Designing a minibinder against a sugar phosphate isomerase/epimerase

A site made of strands and helices poses two chemical problems at once. Backbone amides and carbonyls along a strand need hydrogen-bond partners in the proper geometry, while nonpolar side chains need neighbors of complementary shape. A binder has to supply both while accommodating the charged residues nearby. The target here, a sugar phosphate isomerase/epimerase family protein from the Terrabacteria group, presents such a site.

Target sequence: MGQTEAAVRMRDGLRYASEEGRAKGVAVTIEDFDDRKSTISNINGLRWYLENVPGLALTFDMGNFITFGEDVLSAYDQLHARIVHVHCKDRDSEGNSVAAGSGVIPQTQILERLRLSGYDGVLAIEHFGVANQRESMQRSARFLREAWNGVCPA

Starting design, an 88-residue minibinder: MSENILIIFFSDDDDDDEIIITISTFNPSPKISEAKLPLKNFDLEKFNKKVKEQIDKLVEEKKKSSKSFPDEQFVEYKDKLVLYLKIN

A model of the two together, with the target as the first chain:
């Protein structure tokens, strides 16, 4: 039950992708995905692919683990070695997308861990379902930059 | 420097979901695009071909002259908007 034919075929595809990407200077990642049907919707599923696909990396989305009841700090601690790209999604207590810093995701704690680990990628901000989307995203960028630099309010 | 990145999303349910390959380019400039494959009856040969096509596309984009990447850059694709924040 822990390993289906579909999962094995996807693993083999990801092995090809990871090898091809590495040979050509392209980072190939999977992302934690908030679809209950997906084996990359949770920590154990992500770990299975990451552990069975050499060179596969992780796009870490801060806001997806809570969808199925997982603690994002625990997810970070278990997955951080493979992170090459970060999505900074935030959610309120009802699961709605909100500006970074306005929700329940411990963004500052994750950013401090990323900074101390030497993360040098970009932060990708996504919002949907909100009015004034660009303004909300710019507010998120301001919050994230302040938190990254260690000036975020306690 | 920022690496060009291929992000792969998928569901295990062969009947109703897609494999989404999102391509995030940072060199020569920020850009996002998508390629999709049906997940139904997952076809490894088609997957590998599509992935190779996307990787080869990224390699070709990387050969172009580099532009400076601003500290913040909005990127649109389809009906979605992403803001990339350069933190160093």
């Amino acid at each position: 039950m822990g390993q289906t034919e579909a999962a094995v075929r996807m693993r083999d595809g990801l092995r090809y992708a990871s090898e091809e990407g590495r040979a050509k200077g392209v980072a190939v990642t999977i992302e934690d995905f908030d679809d209950r049907k997906s084996t990359i919707s949770n920590i154990n599923g992500l770990r299975w692919y990451l552990e069975n696909v050499p060179g596969l990396a992780l796009t870490f989305d801060m806001g997806n683990f809570i969808t199925f009841g997982e603690d994002v700090l625990s997810a970070y601690d278990q997955l951080h070695a493979r992170i090459v790209h970060v999505h900074c999604k935030d959610r309120d207590s009802e699961g709605n997308s909100v500006a970074a810093g306005s929700g329940v995701i411990p963004q500052t704690q994750i950013l401090e861990r990323l900074r101390l680990s030497g993360y040098d990628g970009v932060l990708a901000i996504e919002h949907f379902g909100v009015a004034n989307q660009r303004e909300s995203m710019q507010r998120s960028a301001r919050f994230l930059r302040e938190a990254w630099n260690g000036v975020c309010p306690a | 420097m920022s690496e060009n990145i291929l992000i792969i999303f998928f569901s295990d349910d062969d009947d109703d979901d897609e494999i989404i390959i999102t391509i995030s380019t940072f060199n020569p400039s920020p850009k996002i695009s998508e390629a999709k494959l049906p997940l139904k009856n997952f076809d490894l040969e088609k997957f590998n071909k599509k992935v190779k096509e996307q990787i080869d596309k990224l390699v070709e984009e990387k050969k172009k002259s580099s532009k400076s990447f601003p500290d913040e850059q909005f990127v649109e694709y389809k009906d979605k908007l992403v803001l990339y924040l350069k933190i160093n």

All structures and effects described here come from calculation, not from experiment.

In the starting model, binder strand 1 pairs with the target backbone at A27 and T29, and binder strand 5 pairs with it at L123 and I125. Binder helix 1 lies along the target helix bearing G13, Y16 and A17, while binder strand 4 meets target R134, M137 and Q138. Each step makes substitutions in the binder and is compared with the running best, which at first is the starting design.

1. V82T leaves predicted affinity about the same. In strand 5, the binder's valine rests against target E126, and threonine does likewise. The two side chains are β-branched and similar in size, which probably explains why a hydroxyl can replace a methyl here. The substitution is not kept.

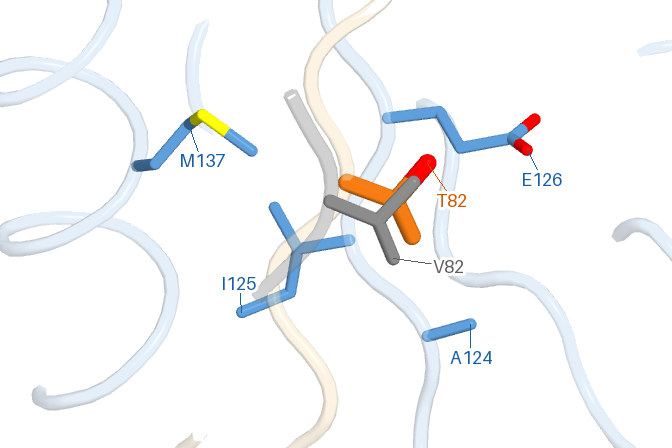
V82T near target A124, I125, E126 and M137, with the old side chain in gray, the new one in orange and target residues in blue. Throughout, dashed lines are the polar contacts of just the one model drawn; the description keeps to bonds found in a majority of the models.

2. E3K/F47A/L81F is neither favored nor disfavored by the calculation. Binder loop position 3 only grazes the target with either residue. Alanine at 47 gives up the helix 1 contact with target G13, whereas F81 in strand 5 keeps the leucine's packing against target Q133, R134 and M137 and adds a backbone hydrogen bond to target H127. Gains and losses may cancel, and the starting design stays.

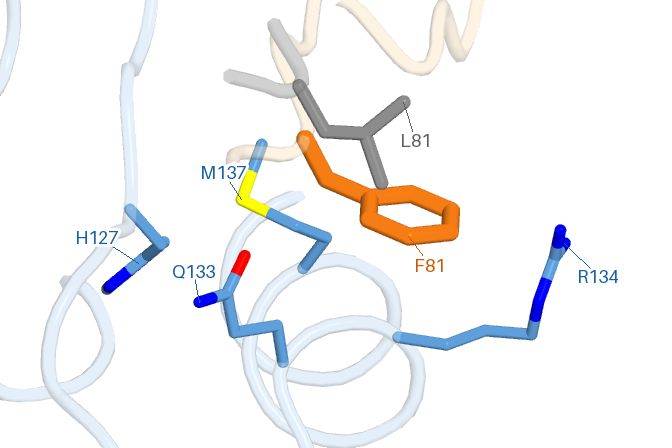
L81F with target H127, Q133, R134 and M137.

3. With I5V/D16E/F26L, predicted binding hardly changes. The smaller valine in binder strand 1 still reaches target H85, and loop position 16 has no lasting contact before or after. In strand 2, leucine retains the phenylalanine's contact with target V122 but loses target H85. This modest trimming appears tolerated, but it is not carried forward.

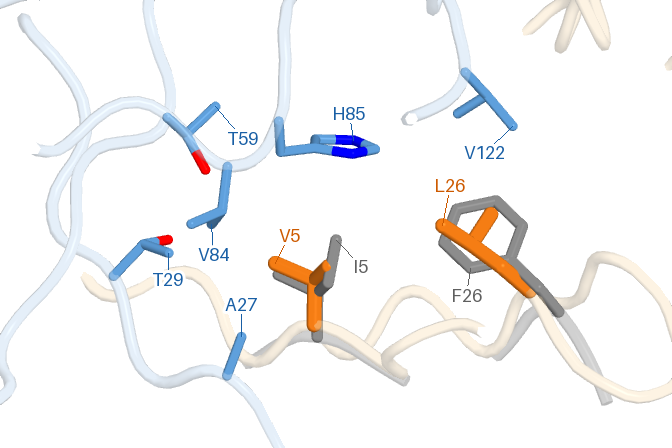
I5V/F26L with target A27, T29, T59, V84, H85 and V122.

4. N4D/F9Y/K62S is expected to make little difference. Binder loop residue 4 bonds to target A27 through its backbone, which aspartate can do as well as asparagine. Tyrosine at 9, in strand 1, stays against target F33 but no longer meets target E31, and serine at 62 in helix 1 gives up only a glancing contact with target G25. The running best is unchanged.

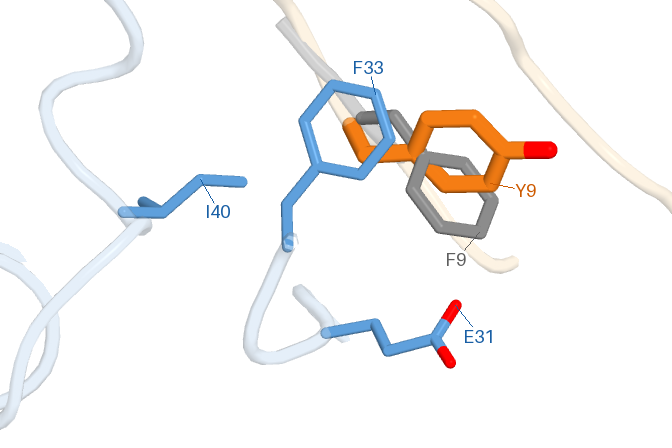
F9Y beside target E31, F33 and I40.

5. N4I/F9Y/S11A leaves the modelled affinity roughly level. Binder I4 keeps the backbone bond to target A27 and adds packing against target V26, while Y9 again holds target F33 without E31. In strand 1, A11 settles against target F33 and D35, where serine made only faint contacts. Helix 1 meanwhile loses contacts from L58 and V59, possibly offsetting the gains. None of these substitutions is retained.

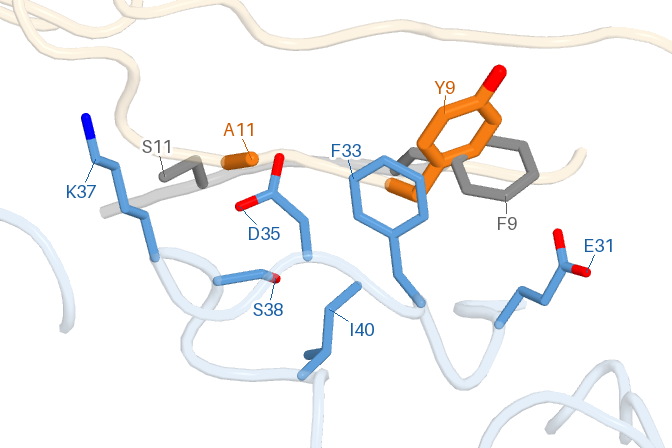
S11A/F9Y with target E31, F33, D35, K37, S38 and I40.

6. E3V is predicted to strengthen binding. The binder's glutamate only brushes target G25 and A27, and valine has no persistent contact, so the effect seems indirect. Binder I8 gains a backbone hydrogen bond with target E31, binder N4 now meets target V26, and binder S11 meets target F33, although some packing is lost elsewhere, including that of binder F10 on target Y49. One reading is that the altered loop lets strand 1 pair more fully with the target. E3V becomes part of the running best.

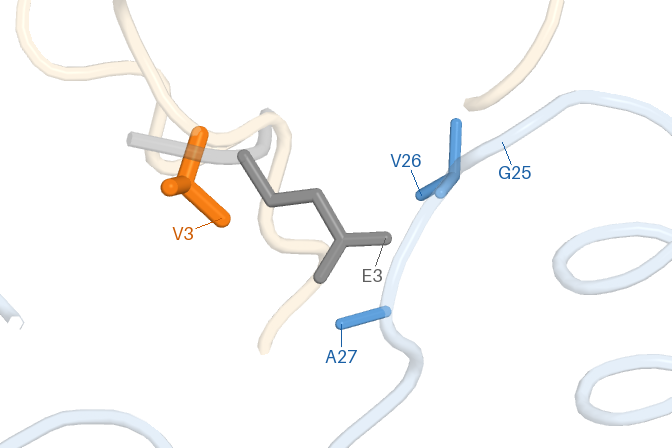
E3V near target G25, V26 and A27.

7. Predicted affinity falls with F42I/F74W/I87V. Binder loop residue 42 still lies against target R9 and M10 but loses its backbone hydrogen bond to R9. W74 in strand 4 has the same partners as phenylalanine. Near the binder's C terminus, V87 keeps target L123 and W148 and gains a backbone bond to the latter, but no longer reaches target Y119. The bond from binder I8 to target E31 also disappears. No single substitution can be blamed from this step, and all are dropped.

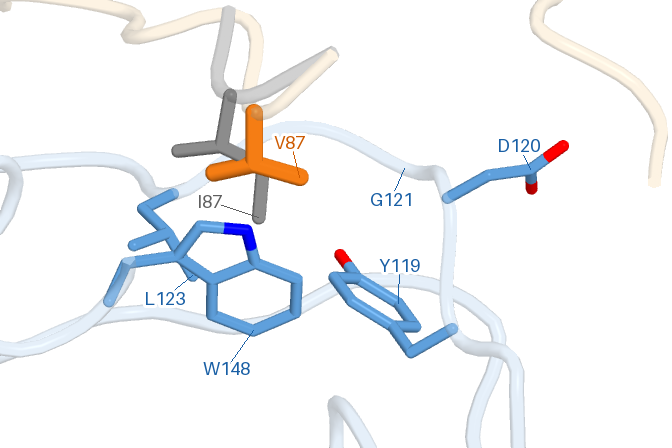
I87V with target Y119, D120, G121, L123 and W148.

8. N48Q is disfavored by the calculation. Either amide, projecting from binder helix 1, rests on target Y16, so the local contacts do not explain the result. Farther away, strand 1 exchanges several contacts and again loses the backbone bond between binder I8 and target E31. The running best keeps its asparagine.

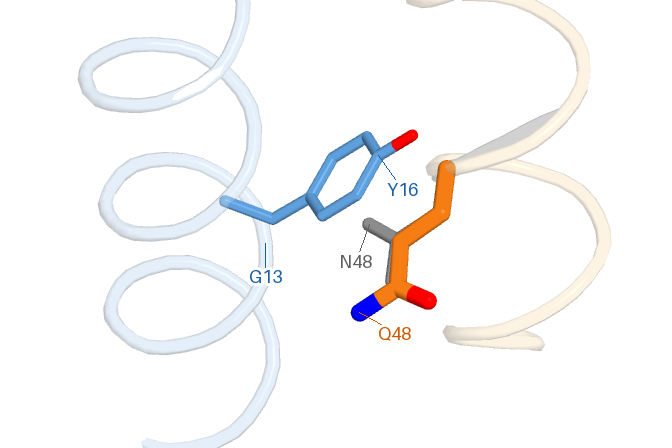
N48Q beside target G13 and Y16.

9. F42E/L58Y/K80F is expected to reduce affinity sharply. Binder Y58 in helix 1 preserves the contact with target V26, and F80 in strand 5 preserves the one with target F128. Glutamate at 42, however, loses both the packing against target R9 and M10 and the backbone bond to R9. A carboxylate is a poor replacement for a ring lying on methionine and the aliphatic part of arginine, which makes F42E the likeliest cause, although it is not tested alone. The set is discarded.

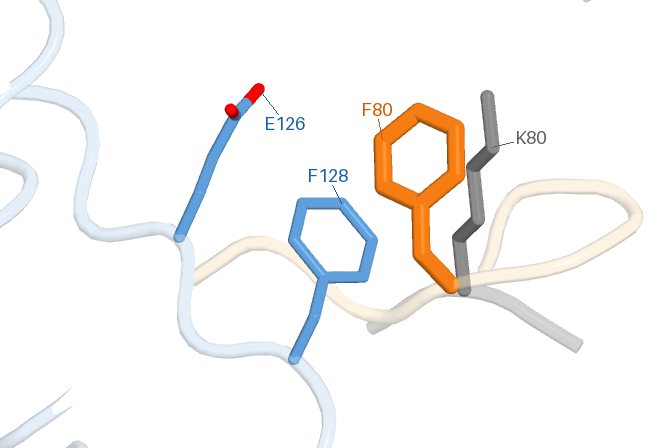
K80F with target E126 and F128.

10. V82R is predicted to weaken binding. This is despite a new salt bridge from the binder's arginine to target E126 and added packing against target A124. Elsewhere, binder N4 leaves target V26, binder I8 loses its bond to target E31, and binder D17 loses a salt bridge to target K37. Since threonine is tolerated at 82, this strand position may suit a compact, β-branched residue better than a long, flexible one. Valine stays.

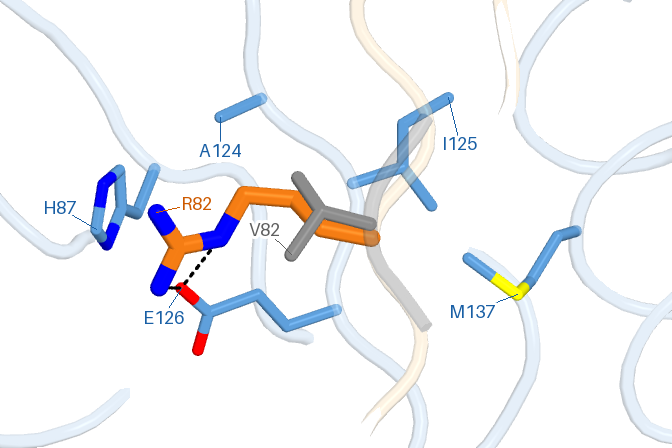
V82R among target H87, A124, I125, E126 and M137.

11. With V3K/N4A/D12R, predicted affinity rises. Binder K3 lies against target A27, where valine had no stable contact, and A4 keeps the backbone bond to A27 while releasing target V26. At the end of strand 1, binder D12 had a salt bridge to target K37 and a backbone bond to target D35, but also placed its negative charge near that of D35. R12 trades these for a backbone-to-backbone bond with K37. Alongside it, binder S11 gains a hydrogen bond to target D35, and binder F10 regains target S38 and Y49. Relief of repulsion and better seating of the strand are plausible reasons, but the credit belongs to the group, which is carried forward as the running best.

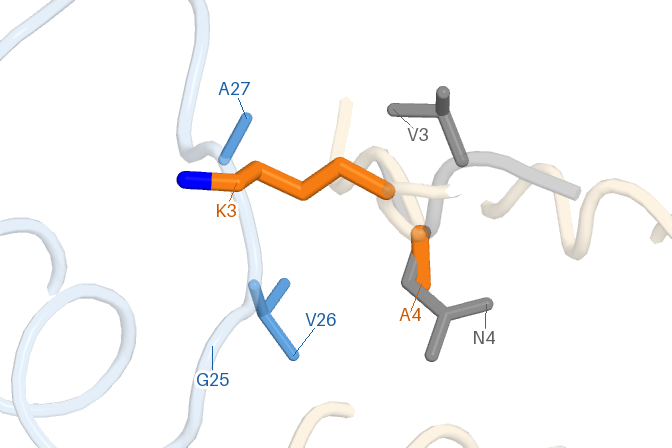
N4A/V3K with target G25, V26 and A27.

12. I5L/F10V/N41E is expected to hurt. Binder L5 keeps target H85 and adds target A27. The ring of binder F10 had been lodged among target M10, I40 and Y49, with a backbone bond to target S38, and valine scarcely reaches into this space. Binder loop residue 41 also loses its backbone bond to target R9. The lost nonpolar packing is a likely contributor, though not an isolated one, and the running best stands.

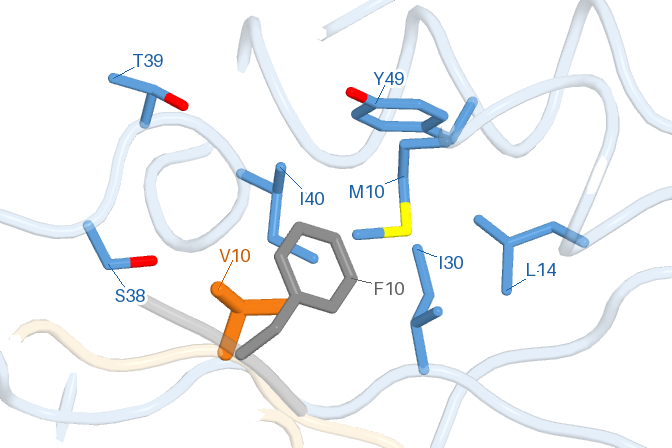
F10V with target M10, L14, I30, S38, T39, I40 and Y49.

13. The calculation disfavors S11F. The binder's serine hydrogen-bonds to target D35 and fits against target K37 and S38. Phenylalanine keeps the latter contacts and reaches target F33, but loses D35. Alanine was tolerated in the combination of step 5, before this hydrogen bond had formed, so the target's polar loop seems to suit a small residue, with the hydroxyl useful once it is positioned to bond. Serine is retained.

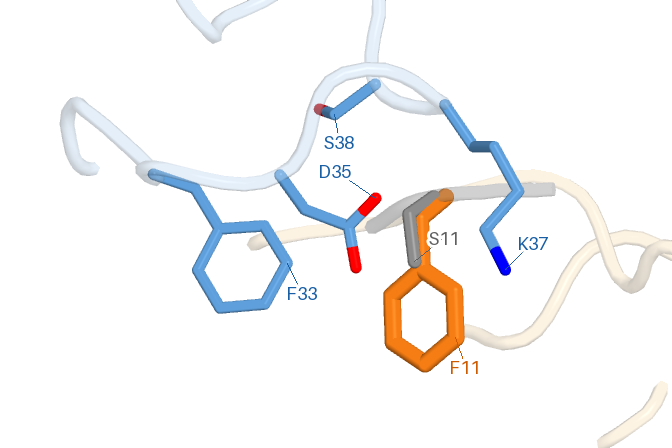
S11F beside target F33, D35, K37 and S38.

14. F74W, now made alone, lowers predicted affinity. Both rings lie against target R134, M137 and Q138. Binder V82 loses target A124, but other contacts appear, including a salt bridge from binder E72 to target R145, so the contacts offer no clear explanation. The larger indole may fit less well against this helix, which would also be consistent with step 7. Phenylalanine remains.

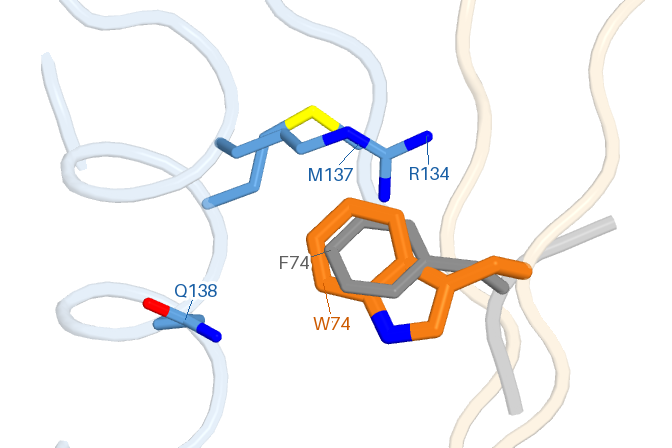
F74W against target R134, M137 and Q138.

15. F26Y/N48K/Y84E is expected to reduce affinity. Binder Y26 holds target H85 but loses target V122, and K48 still rests on target Y16. In strand 5, binder Y84 had covered target V122 and A124, whereas glutamate only skims target L123. Uncovering this nonpolar patch may be costly, though binder F10 also loses contacts and the causes cannot be separated. These substitutions are set aside.

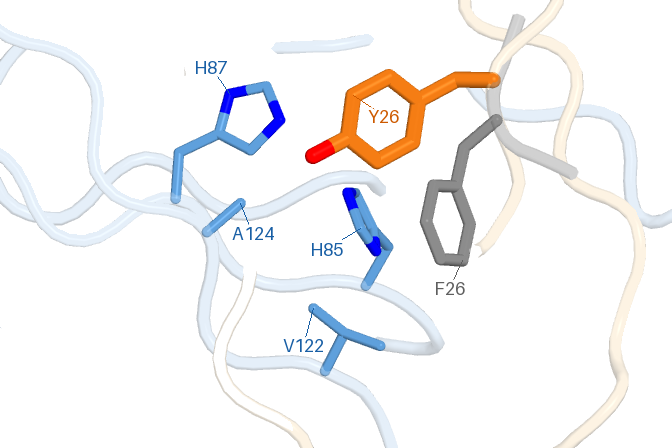
F26Y with target H85, H87, V122 and A124.

16. L6Y/I55T/I87T is predicted to weaken binding greatly. Binder L6 had packed against target V28 while its backbone paired with target A27 and T29. Tyrosine loses all of this and meets target H85 instead, and the bond from binder I8 to target E31 goes too, suggesting that strand 1 is displaced. In helix 1, T55 keeps target K24 but loses E20 and V26. Binder T87 gains hydrogen bonds but gives up target Y119. Disrupted strand pairing and reduced nonpolar packing could both contribute, and the set is rejected.

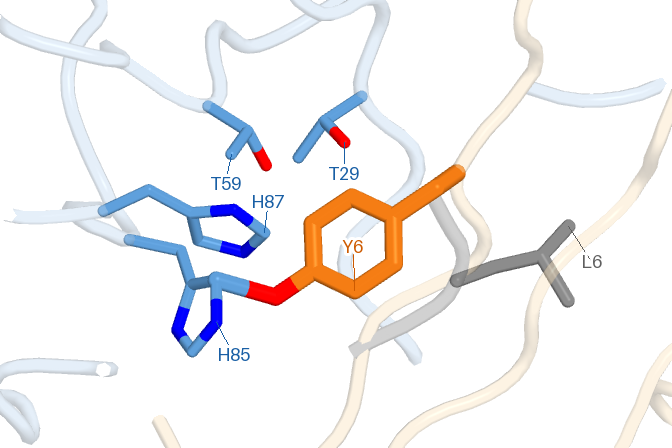
L6Y, with the old binder laid onto the new pose, near target T29, T59, H85 and H87.

The best design overall is the one from step 11, which differs from the start by E3K/N4A/D12R, position 3 having passed through valine. The calculation favors it over the starting design by a wide margin and models its interface with confidence.

Final sequence: MSKAILIIFFSRDDDDDEIIITISTFNPSPKISEAKLPLKNFDLEKFNKKVKEQIDKLVEEKKKSSKSFPDEQFVEYKDKLVLYLKIN

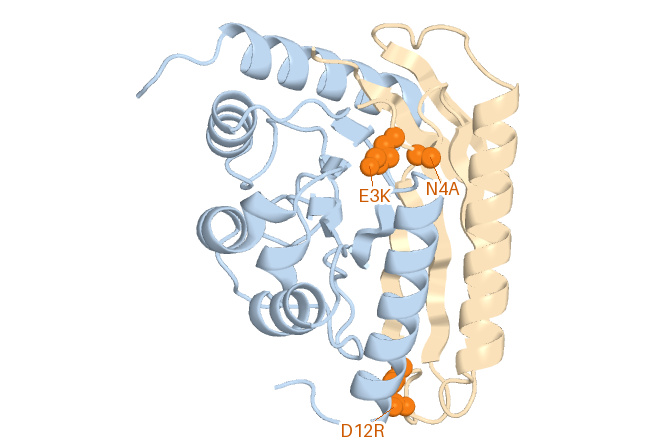
The whole final complex, with the target in pale blue, the binder in pale orange and the side chains that differ from the start as orange spheres.

For this target, the predictions favor a binder built around backbone pairing: binder residues 4, 6 and 8 with target A27, T29 and E31, residue 12 with target K37, and residues 83 and 85 with target I125 and L123. Position 4 keeps its bond with varied side chains. At the ends of strand 1, the favored combination is K3, A4 and R12, which removes acidic residues from both ends, together with a small S11 that can bond to target D35.

Around that backbone, the models favor nonpolar side chains of fitting size. These are binder L6 on target V28, F10 among target M10, I40 and Y49, F42 on target R9 and M10, I55 on target E20, K24 and V26, Y84 over target V122 and A124, and I87 against target Y119, L123 and W148, although the evidence for each comes from grouped substitutions. Binder positions 5, 9 and 82 appear to tolerate conservative changes. Single substitutions argue against enlarging binder S11 to phenylalanine, N48 to glutamine, F74 to tryptophan or V82 to arginine, even when a new salt bridge results. The largest predicted losses accompany sets that put a charge at binder position 42 or a bulky ring at position 6, so these are the first changes to avoid.